# Mutations in a minibinder against a Burkholderia DUF3717 protein

The binder covers a surface made mostly of β-strands on a DUF3717 domain-containing protein from Burkholderia. This surface has a nonpolar patch, flanked by basic side chains on one side and acidic loops on the other. The 73-residue minibinder meets it with two helices.

Target sequence: MTDSSLTRLDALDIDTVVHRMQQDPGDIVFEQRVSIPEAEVLCCRYKGERFNVKFDLDYGVCVERVGKLSDEDIAEIVRWLAKEAG

Starting binder: SLEEKLDRAEMIINVFAREFKSMGEKFEHRLEKIIIEDGGDGKLISLLIKDYSSKLIILIKQFFSYMLEIFNN

A model of the two together, with the target as the first chain:
């Protein structure tokens, strides 16, 4: 992985991300944390549309598009998350 | 409200559908590695199957637990 933003995501701490979403959400709304055997999933919304932040034991941290979010919307979400990692 | 419960249920269904798919993909990848890198070692394959089965059972139980929680509250 050569993209520095994606590399920074793998350094994220899930508890820190949840805390930031609850304290200073901006346009991101945290709805539910789901704990599953190989991952932790944060179910969120951006401008009313759903996305997930998945903390996967094998694949690392990624953003999953669920609702109708543009590529620019996803890029903004990734930048927001990357700032928390840095 | 019932609308709020249905919205949460849709969310949970989406998450678990993705994870069921992801676990299957990981299983296929891990099996391929054993075949290519370890000569299809039967003991390694058996351990992989046991691990996958255990996690799958847990995932199914968690899914129903989340679904029941939504409609019991």
């Amino acid at each position: 992985m050569t993209d520095s933003s994606l590399t920074r995501l793998d350094a994220l701490d899930i508890d820190t991300v949840v805390h930031r979403m609850q304290q200073d959400p901006g346009d991101i709304v945290f709805e539910q944390r789901v704990s599953i055997p190989e991952a932790e999933v944060l179910c969120c919304r951006y401008k009313g549309e759903r996305f997930n932040v998945k903390f996967d034991l094998d694949y690392g941290v990624c953003v999953e598009r669920v609702g109708k979010l543009s590529d620019e919307d996803i890029a903004e979400i990734v930048r927001w998350l990357a700032k928390e990692a840095g | 409200s019932l609308e709020e419960k249905l919205d949460r249920a849709e969310m949970i269904i989406n998450v678990f559908a993705r994870e069921f798919k992801s676990m299957g993909e990981k299983f296929e990848h891990r099996l391929e590695k054993i075949i290519i890198e370890d000569g299809g070692d039967g003991k390694l394959i058996s351990l992989l199957i046991k691990d996958y089965s255990s996690k799958l059972i847990i995932l199914i139980k968690q899914f129903f637990s989340y679904m029941l929680e939504i409609f019991n509250n």

All structures and binding effects described here are computed predictions, not measurements. Each step makes one mutation in the current lead, which is initially the starting binder.

## 1. R18Y

Arg18, in the binder's first helix, lies against the target's Glu64 and hydrogen-bonds to the backbone of Arg65. Upon R18Y, the complex is predicted to form far less readily.

Tyrosine keeps the backbone bond but rests on the target's Val66 instead of Glu64. Losing a positive charge beside that glutamate may contribute, and Arg18 stays.

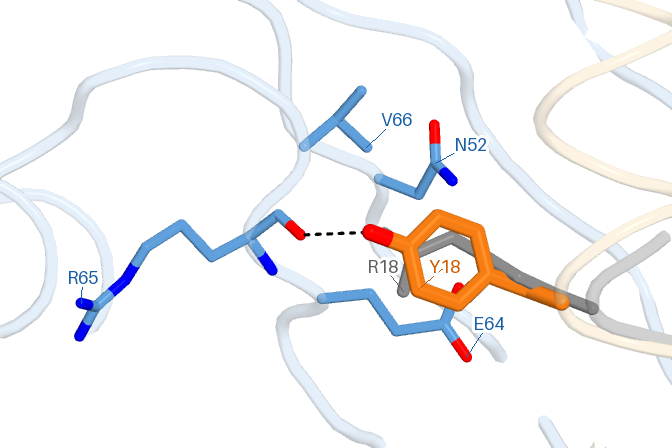
R18Y beside target Asn52, Glu64, Arg65 and Val66, with the old side chain gray, the new one orange and target residues blue. These views use one predicted model apiece and draw its polar contacts as dashes; the text follows the consensus of the predictions, so the two can differ.

## 2. S65K

Ser65, in the binder's second helix, has no lasting contact with the target. The S65K variant is predicted to bind about as strongly as the current lead.

Lysine finds no partner either, which probably explains the indifference. The mutation is not kept.

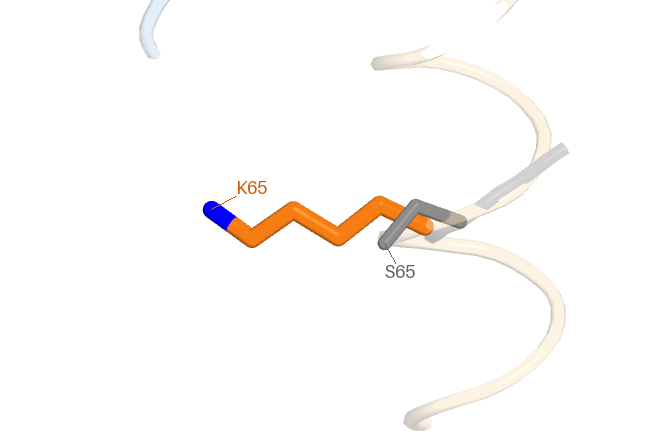
S65K, with no target residue near enough to be drawn.

## 3. S22T

Ser22, in the first helix, only grazes the target's Lys54, Asp56 and Tyr59. For the S22T variant, predicted affinity rises relative to the current lead.

Threonine settles against Tyr59, and its added methyl group plausibly fills a small gap beside the ring. Elsewhere, binder Asn14 reaches target Val66, while binder Tyr66 loses its hydrogen bond to the target's Ser35 backbone. The S22T variant becomes the current lead.

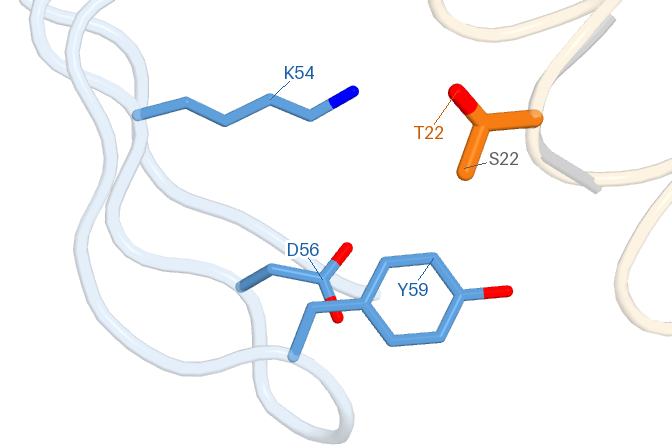
S22T beside target Lys54, Asp56 and Tyr59.

## 4. R18H

Binder Arg18 still contacts the target's Glu64 and the Arg65 backbone. The binder with R18H is predicted to underperform the current lead.

Histidine stays against Glu64 and hydrogen-bonds to it and to target Lys54, but gives up the backbone bond. Neither ring tried here replaces arginine, suggesting that the site prefers a long, flexible, positively charged side chain.

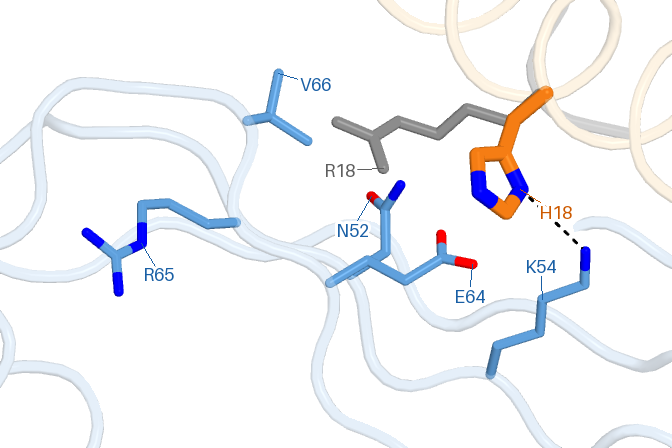
R18H beside target Asn52, Lys54, Glu64, Arg65 and Val66.

## 5. K26R

Lys26, in the first helix, forms salt bridges with the target's Glu38, Asp56 and Asp58 and leans on Asp58 and Tyr59. Upon K26R, the modelled complex forms much less readily.

Arginine retains all those salt bridges and lies against Glu38 and Tyr59, so the contacts do not explain so large a loss. Its broad guanidinium group may fit the acidic cluster less well than lysine's compact amino group. Lys26 stays.

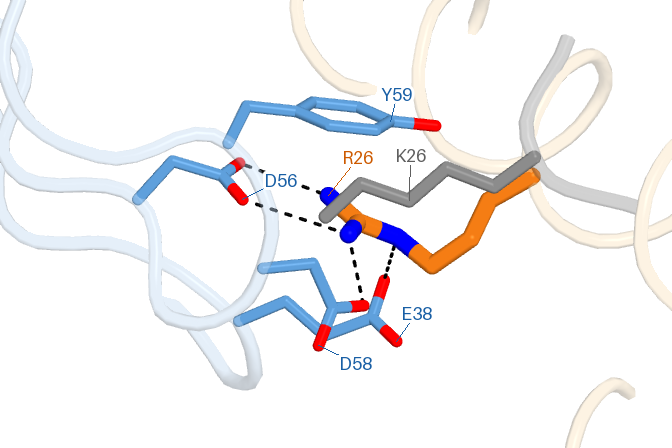
K26R beside target Glu38, Asp56, Asp58 and Tyr59.

## 6. I58V

Ile58, in the second helix, rests on the target's Pro37. The I58V variant is expected to bind roughly as strongly as the current lead.

Valine still reaches Pro37, and binder Leu59 now touches it too, so isoleucine's extra carbon seems dispensable. With no clear gain, Ile58 is retained.

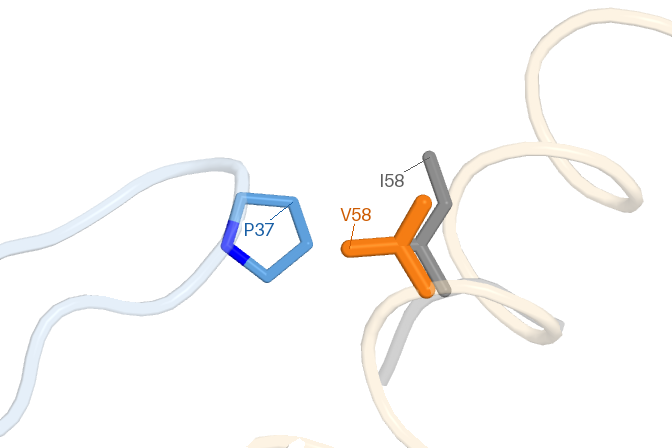
I58V beside target Pro37.

## 7. T22E

Binder Thr22 sits against the target's Tyr59. For the T22E variant, predicted affinity falls sharply.

Glutamate gains a salt bridge with target Lys54, but leaves Tyr59 and brings its charge close to Glu64. Binder Asp7 also loses its salt bridge with target Arg45. Repulsion and lost packing probably outweigh the new ion pair, and the small, neutral Thr22 remains.

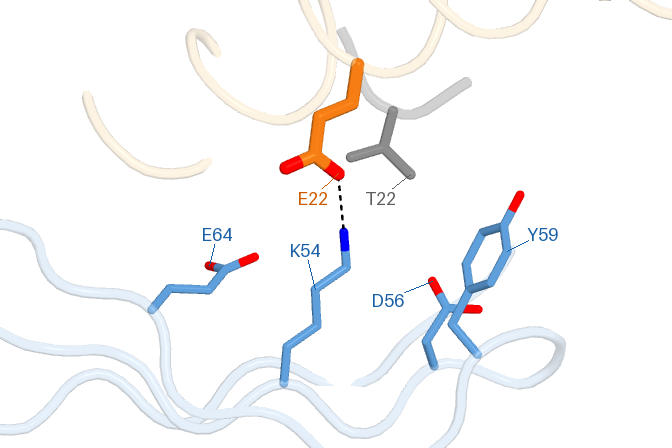
T22E beside target Lys54, Asp56, Tyr59 and Glu64.

## 8. K26N

Binder Lys26 pairs with the target's acidic cluster of Glu38, Asp56 and Asp58. In the prediction, the binder with K26N underperforms the current lead.

Asparagine, short and neutral, makes no persistent target contact. Binder Thr22 also loses Tyr59, and binder Arg30 its salt bridge with Glu38, suggesting that lysine helps hold this stretch of helix in place. K26N is discarded.

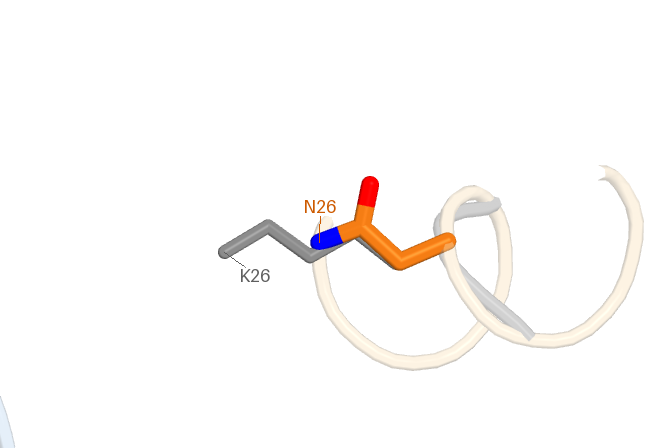
K26N, with the old binder laid onto the new pose and no target residue near enough to be drawn.

## 9. D7E

Asp7, early in the first helix, forms a salt bridge with the target's Arg45. Upon D7E, the complex is predicted to form about as readily.

Glutamate keeps the charge but only brushes Arg45. That the looser contact costs so little suggests this salt bridge is a minor contributor. Asp7 is retained.

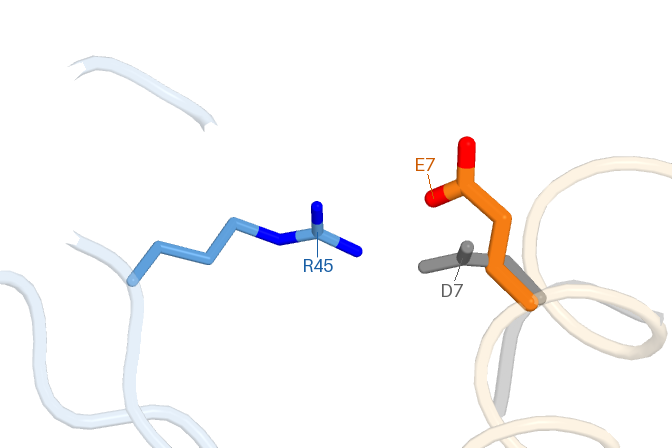
D7E beside target Arg45.

## 10. K55R

Lys55, in the second helix, lies across the target's Pro37 and Glu38 and forms a salt bridge with the latter. The K55R variant is predicted to bind less strongly than the current lead.

Arginine preserves the Glu38 interactions but leaves Pro37, and binder Asn14 and Arg18 lose packing against target Val66 and Glu64. Lysine's hydrocarbon stem may therefore matter alongside its charge, and it stays.

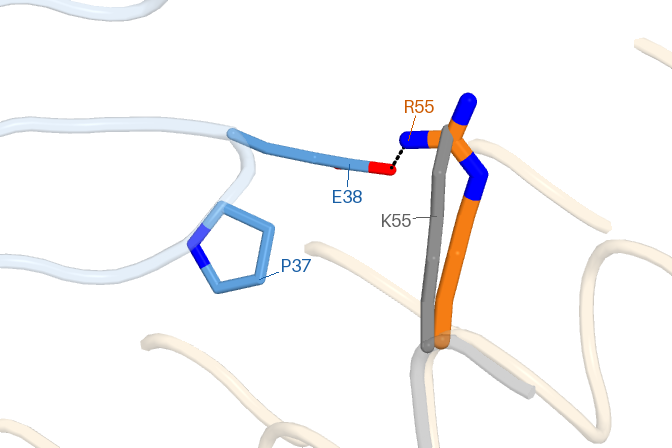
K55R beside target Pro37 and Glu38.

## 11. F16L

Phe16, in the first helix, covers the target's Val34 and Ile36. For the F16L variant, computed affinity stays about level.

Leucine makes only glancing contact with Ile36. The ring appears to add little, perhaps because other binder residues cover the same patch. F16L is not carried forward.

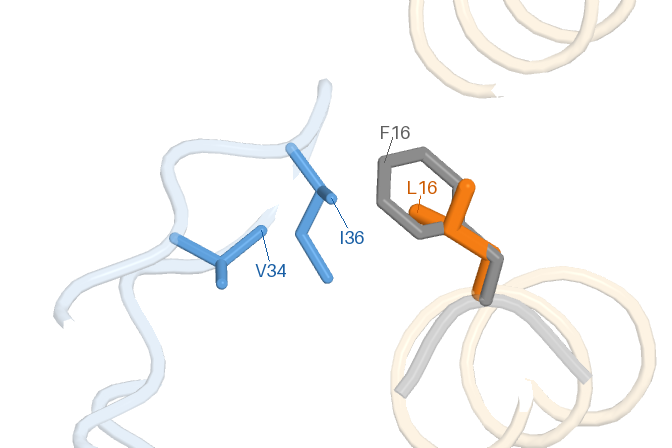
F16L beside target Val34 and Ile36.

## 12. E19K

Glu19, in the first helix, touches the target's Ile36 and forms a salt bridge with Lys54, despite lying near the acidic Glu38 and Asp56. The binder with E19K is predicted to underperform the current lead by a wide margin.

The variant cannot be placed reliably on the target, so its contacts are unknown. Charge reversal presumably turns attraction to Lys54 into repulsion, and Glu19 stays.

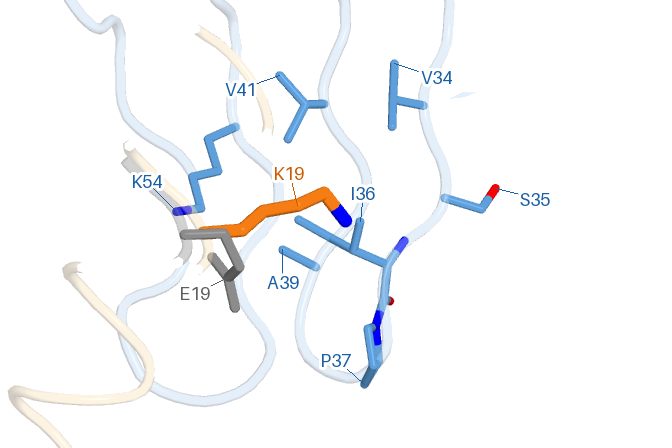
E19K laid onto the earlier design's pose, amid target residues including Val34, Ile36, Val41 and Lys54.

## 13. K26D

Binder Lys26 bridges the target's Glu38, Asp56 and Asp58 and touches Tyr59. Upon K26D, the complex is expected to form less readily.

Aspartate holds no stable target contact, as might be expected of a short acid facing other acids, and is rejected. Yet arginine fares worse in the predictions than either aspartate or asparagine, so charge alone cannot explain the preference for lysine.

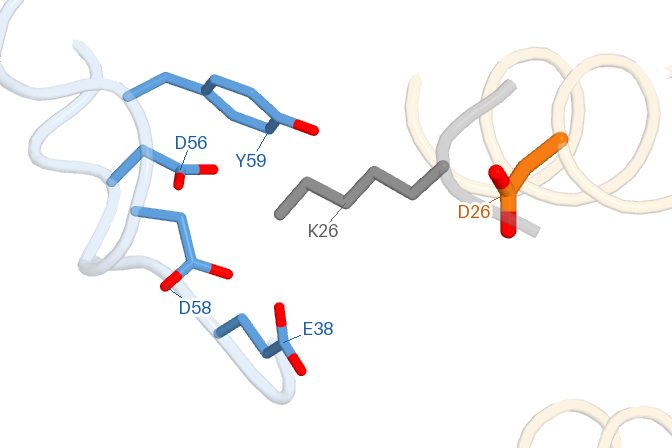
K26D beside target Glu38, Asp56, Asp58 and Tyr59.

## 14. V15N

Val15, in the first helix, nestles against the target's Val34 and Val41. The V15N variant is modelled as binding less strongly than the current lead.

Asparagine trades those contacts for hydrogen bonds to target Arg50 and Asn52, while binder Arg18 loses its hold on Glu64 and Arg65. The new bonds apparently do not repay the lost hydrophobic packing, so Val15 remains.

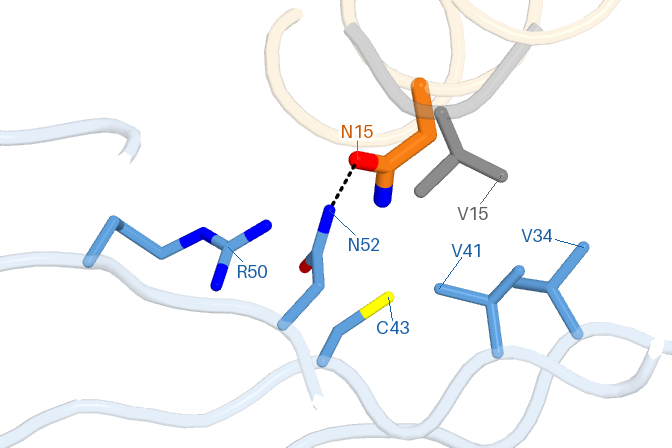
V15N beside target Val34, Val41, Cys43, Arg50 and Asn52.

## 15. M11T

Met11, in the first helix, stretches across the target's Gln32, Cys43 and Arg50. For the M11T variant, predicted affinity falls.

Threonine keeps Cys43 and hydrogen-bonds to Arg50, which also gains a salt bridge with binder Glu10, but it does not reach Gln32. Methionine's broader coverage is probably worth more than these polar additions, and it is kept.

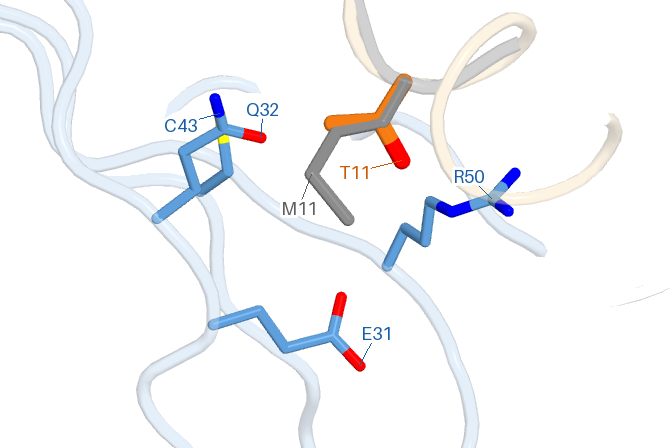
M11T beside target Glu31, Gln32, Cys43 and Arg50.

## 16. I12S

Ile12, in the first helix, makes only light contact with the target's Val34. The binder with I12S is expected to underperform the current lead.

Serine gains a hydrogen bond to target Gln32, so the contacts offer little explanation. Isoleucine may shelter the edge of the nonpolar patch or support the binder's own fold, and it stays.

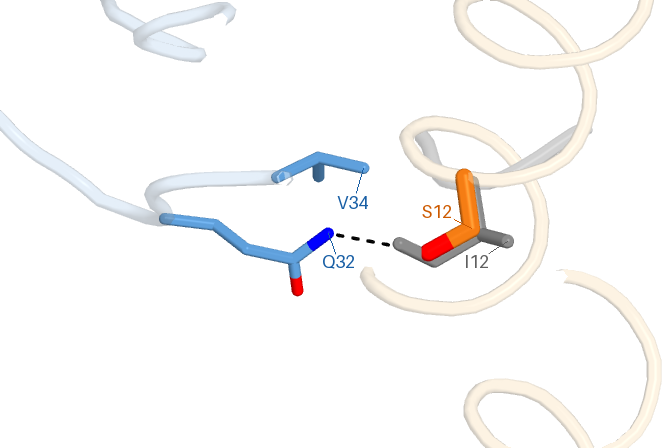
I12S beside target Gln32 and Val34.

## 17. E19R

Binder Glu19 lies against the target's Ile36 and pairs with Lys54. Upon E19R, the complex is predicted to form far less readily.

As with lysine, no trustworthy binding arrangement emerges. Both results suggest that the target's Lys54 governs the charge preferred here, despite the acids nearby. Glu19 is retained.

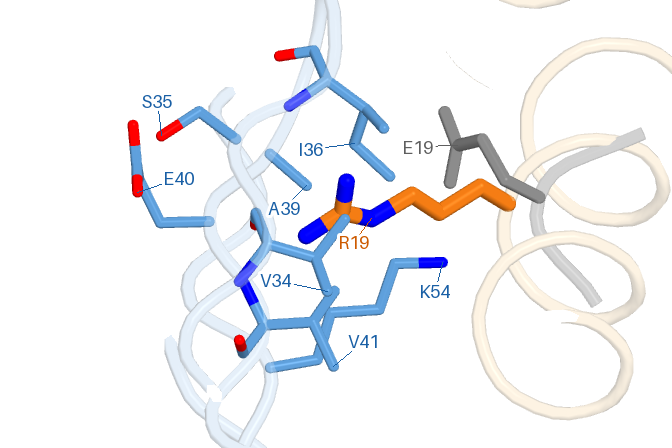
E19R laid onto the earlier design's pose, amid target residues including Val34, Ile36, Val41 and Lys54.

## 18. L59M

Leu59, in the second helix, contacts the target's Ile36. The L59M variant is predicted to bind more strongly than the current lead.

Methionine spans both Ile36 and Pro37, probably because its longer, unbranched chain adapts better to this ridge. Binder Gln62 and Glu19 gain packing against target Ile36 and Val41, respectively, although binder Asn14 and Arg18 lose theirs against Val66 and Glu64. L59M is carried forward.

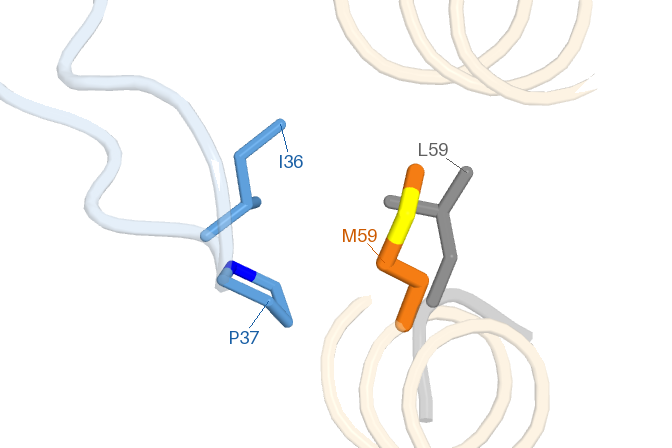
L59M beside target Ile36 and Pro37.

## The final design

The best design carries S22T and L59M. It is predicted to bind far more strongly than the starting binder, with a confidently modelled interface.

Final binder: SLEEKLDRAEMIINVFAREFKTMGEKFEHRLEKIIIEDGGDGKLISLLIKDYSSKLIIMIKQFFSYMLEIFNN

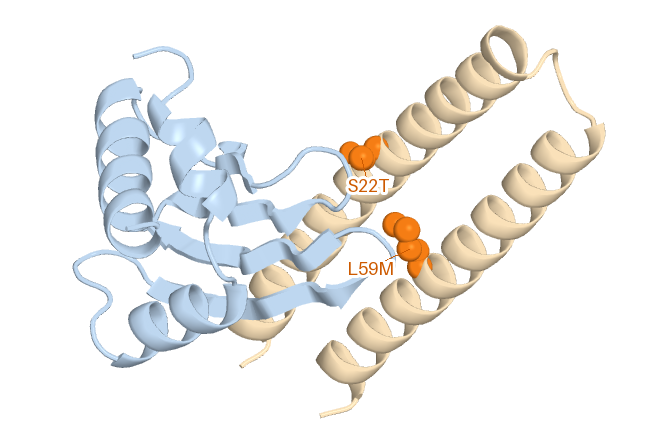
The whole final complex, with the target pale blue, the binder pale orange and the side chains that differ from the start as orange spheres.

## What this target wants from a binder

The predictions favor hydrophobic coverage of the target's Val34, Ile36, Pro37, Val41 and Cys43, supplied by binder Met11, Val15 and Met59, with Ile12 also worth keeping. Smaller nonpolar side chains are tolerated at binder positions 16 and 58. At position 22, a small, neutral threonine is preferred beside the target's Tyr59.

Among charged contacts, the predictions favor binder Glu19 facing target Lys54, Lys26 in the cluster of Glu38, Asp56 and Asp58, Lys55 across Pro37 and Glu38, and Arg18 at the Arg65 backbone. Binder position 7 accepts either acid, and position 65 either serine or lysine.

They disfavor a positive charge at binder position 19, glutamate at 22, tyrosine or histidine at 18, short polar or acidic residues at 26, and even the conservative exchange of lysine for arginine at 26 or 55. Trading nonpolar side chains for hydrogen-bonding ones at 11, 12 or 15 is likewise predicted to weaken binding.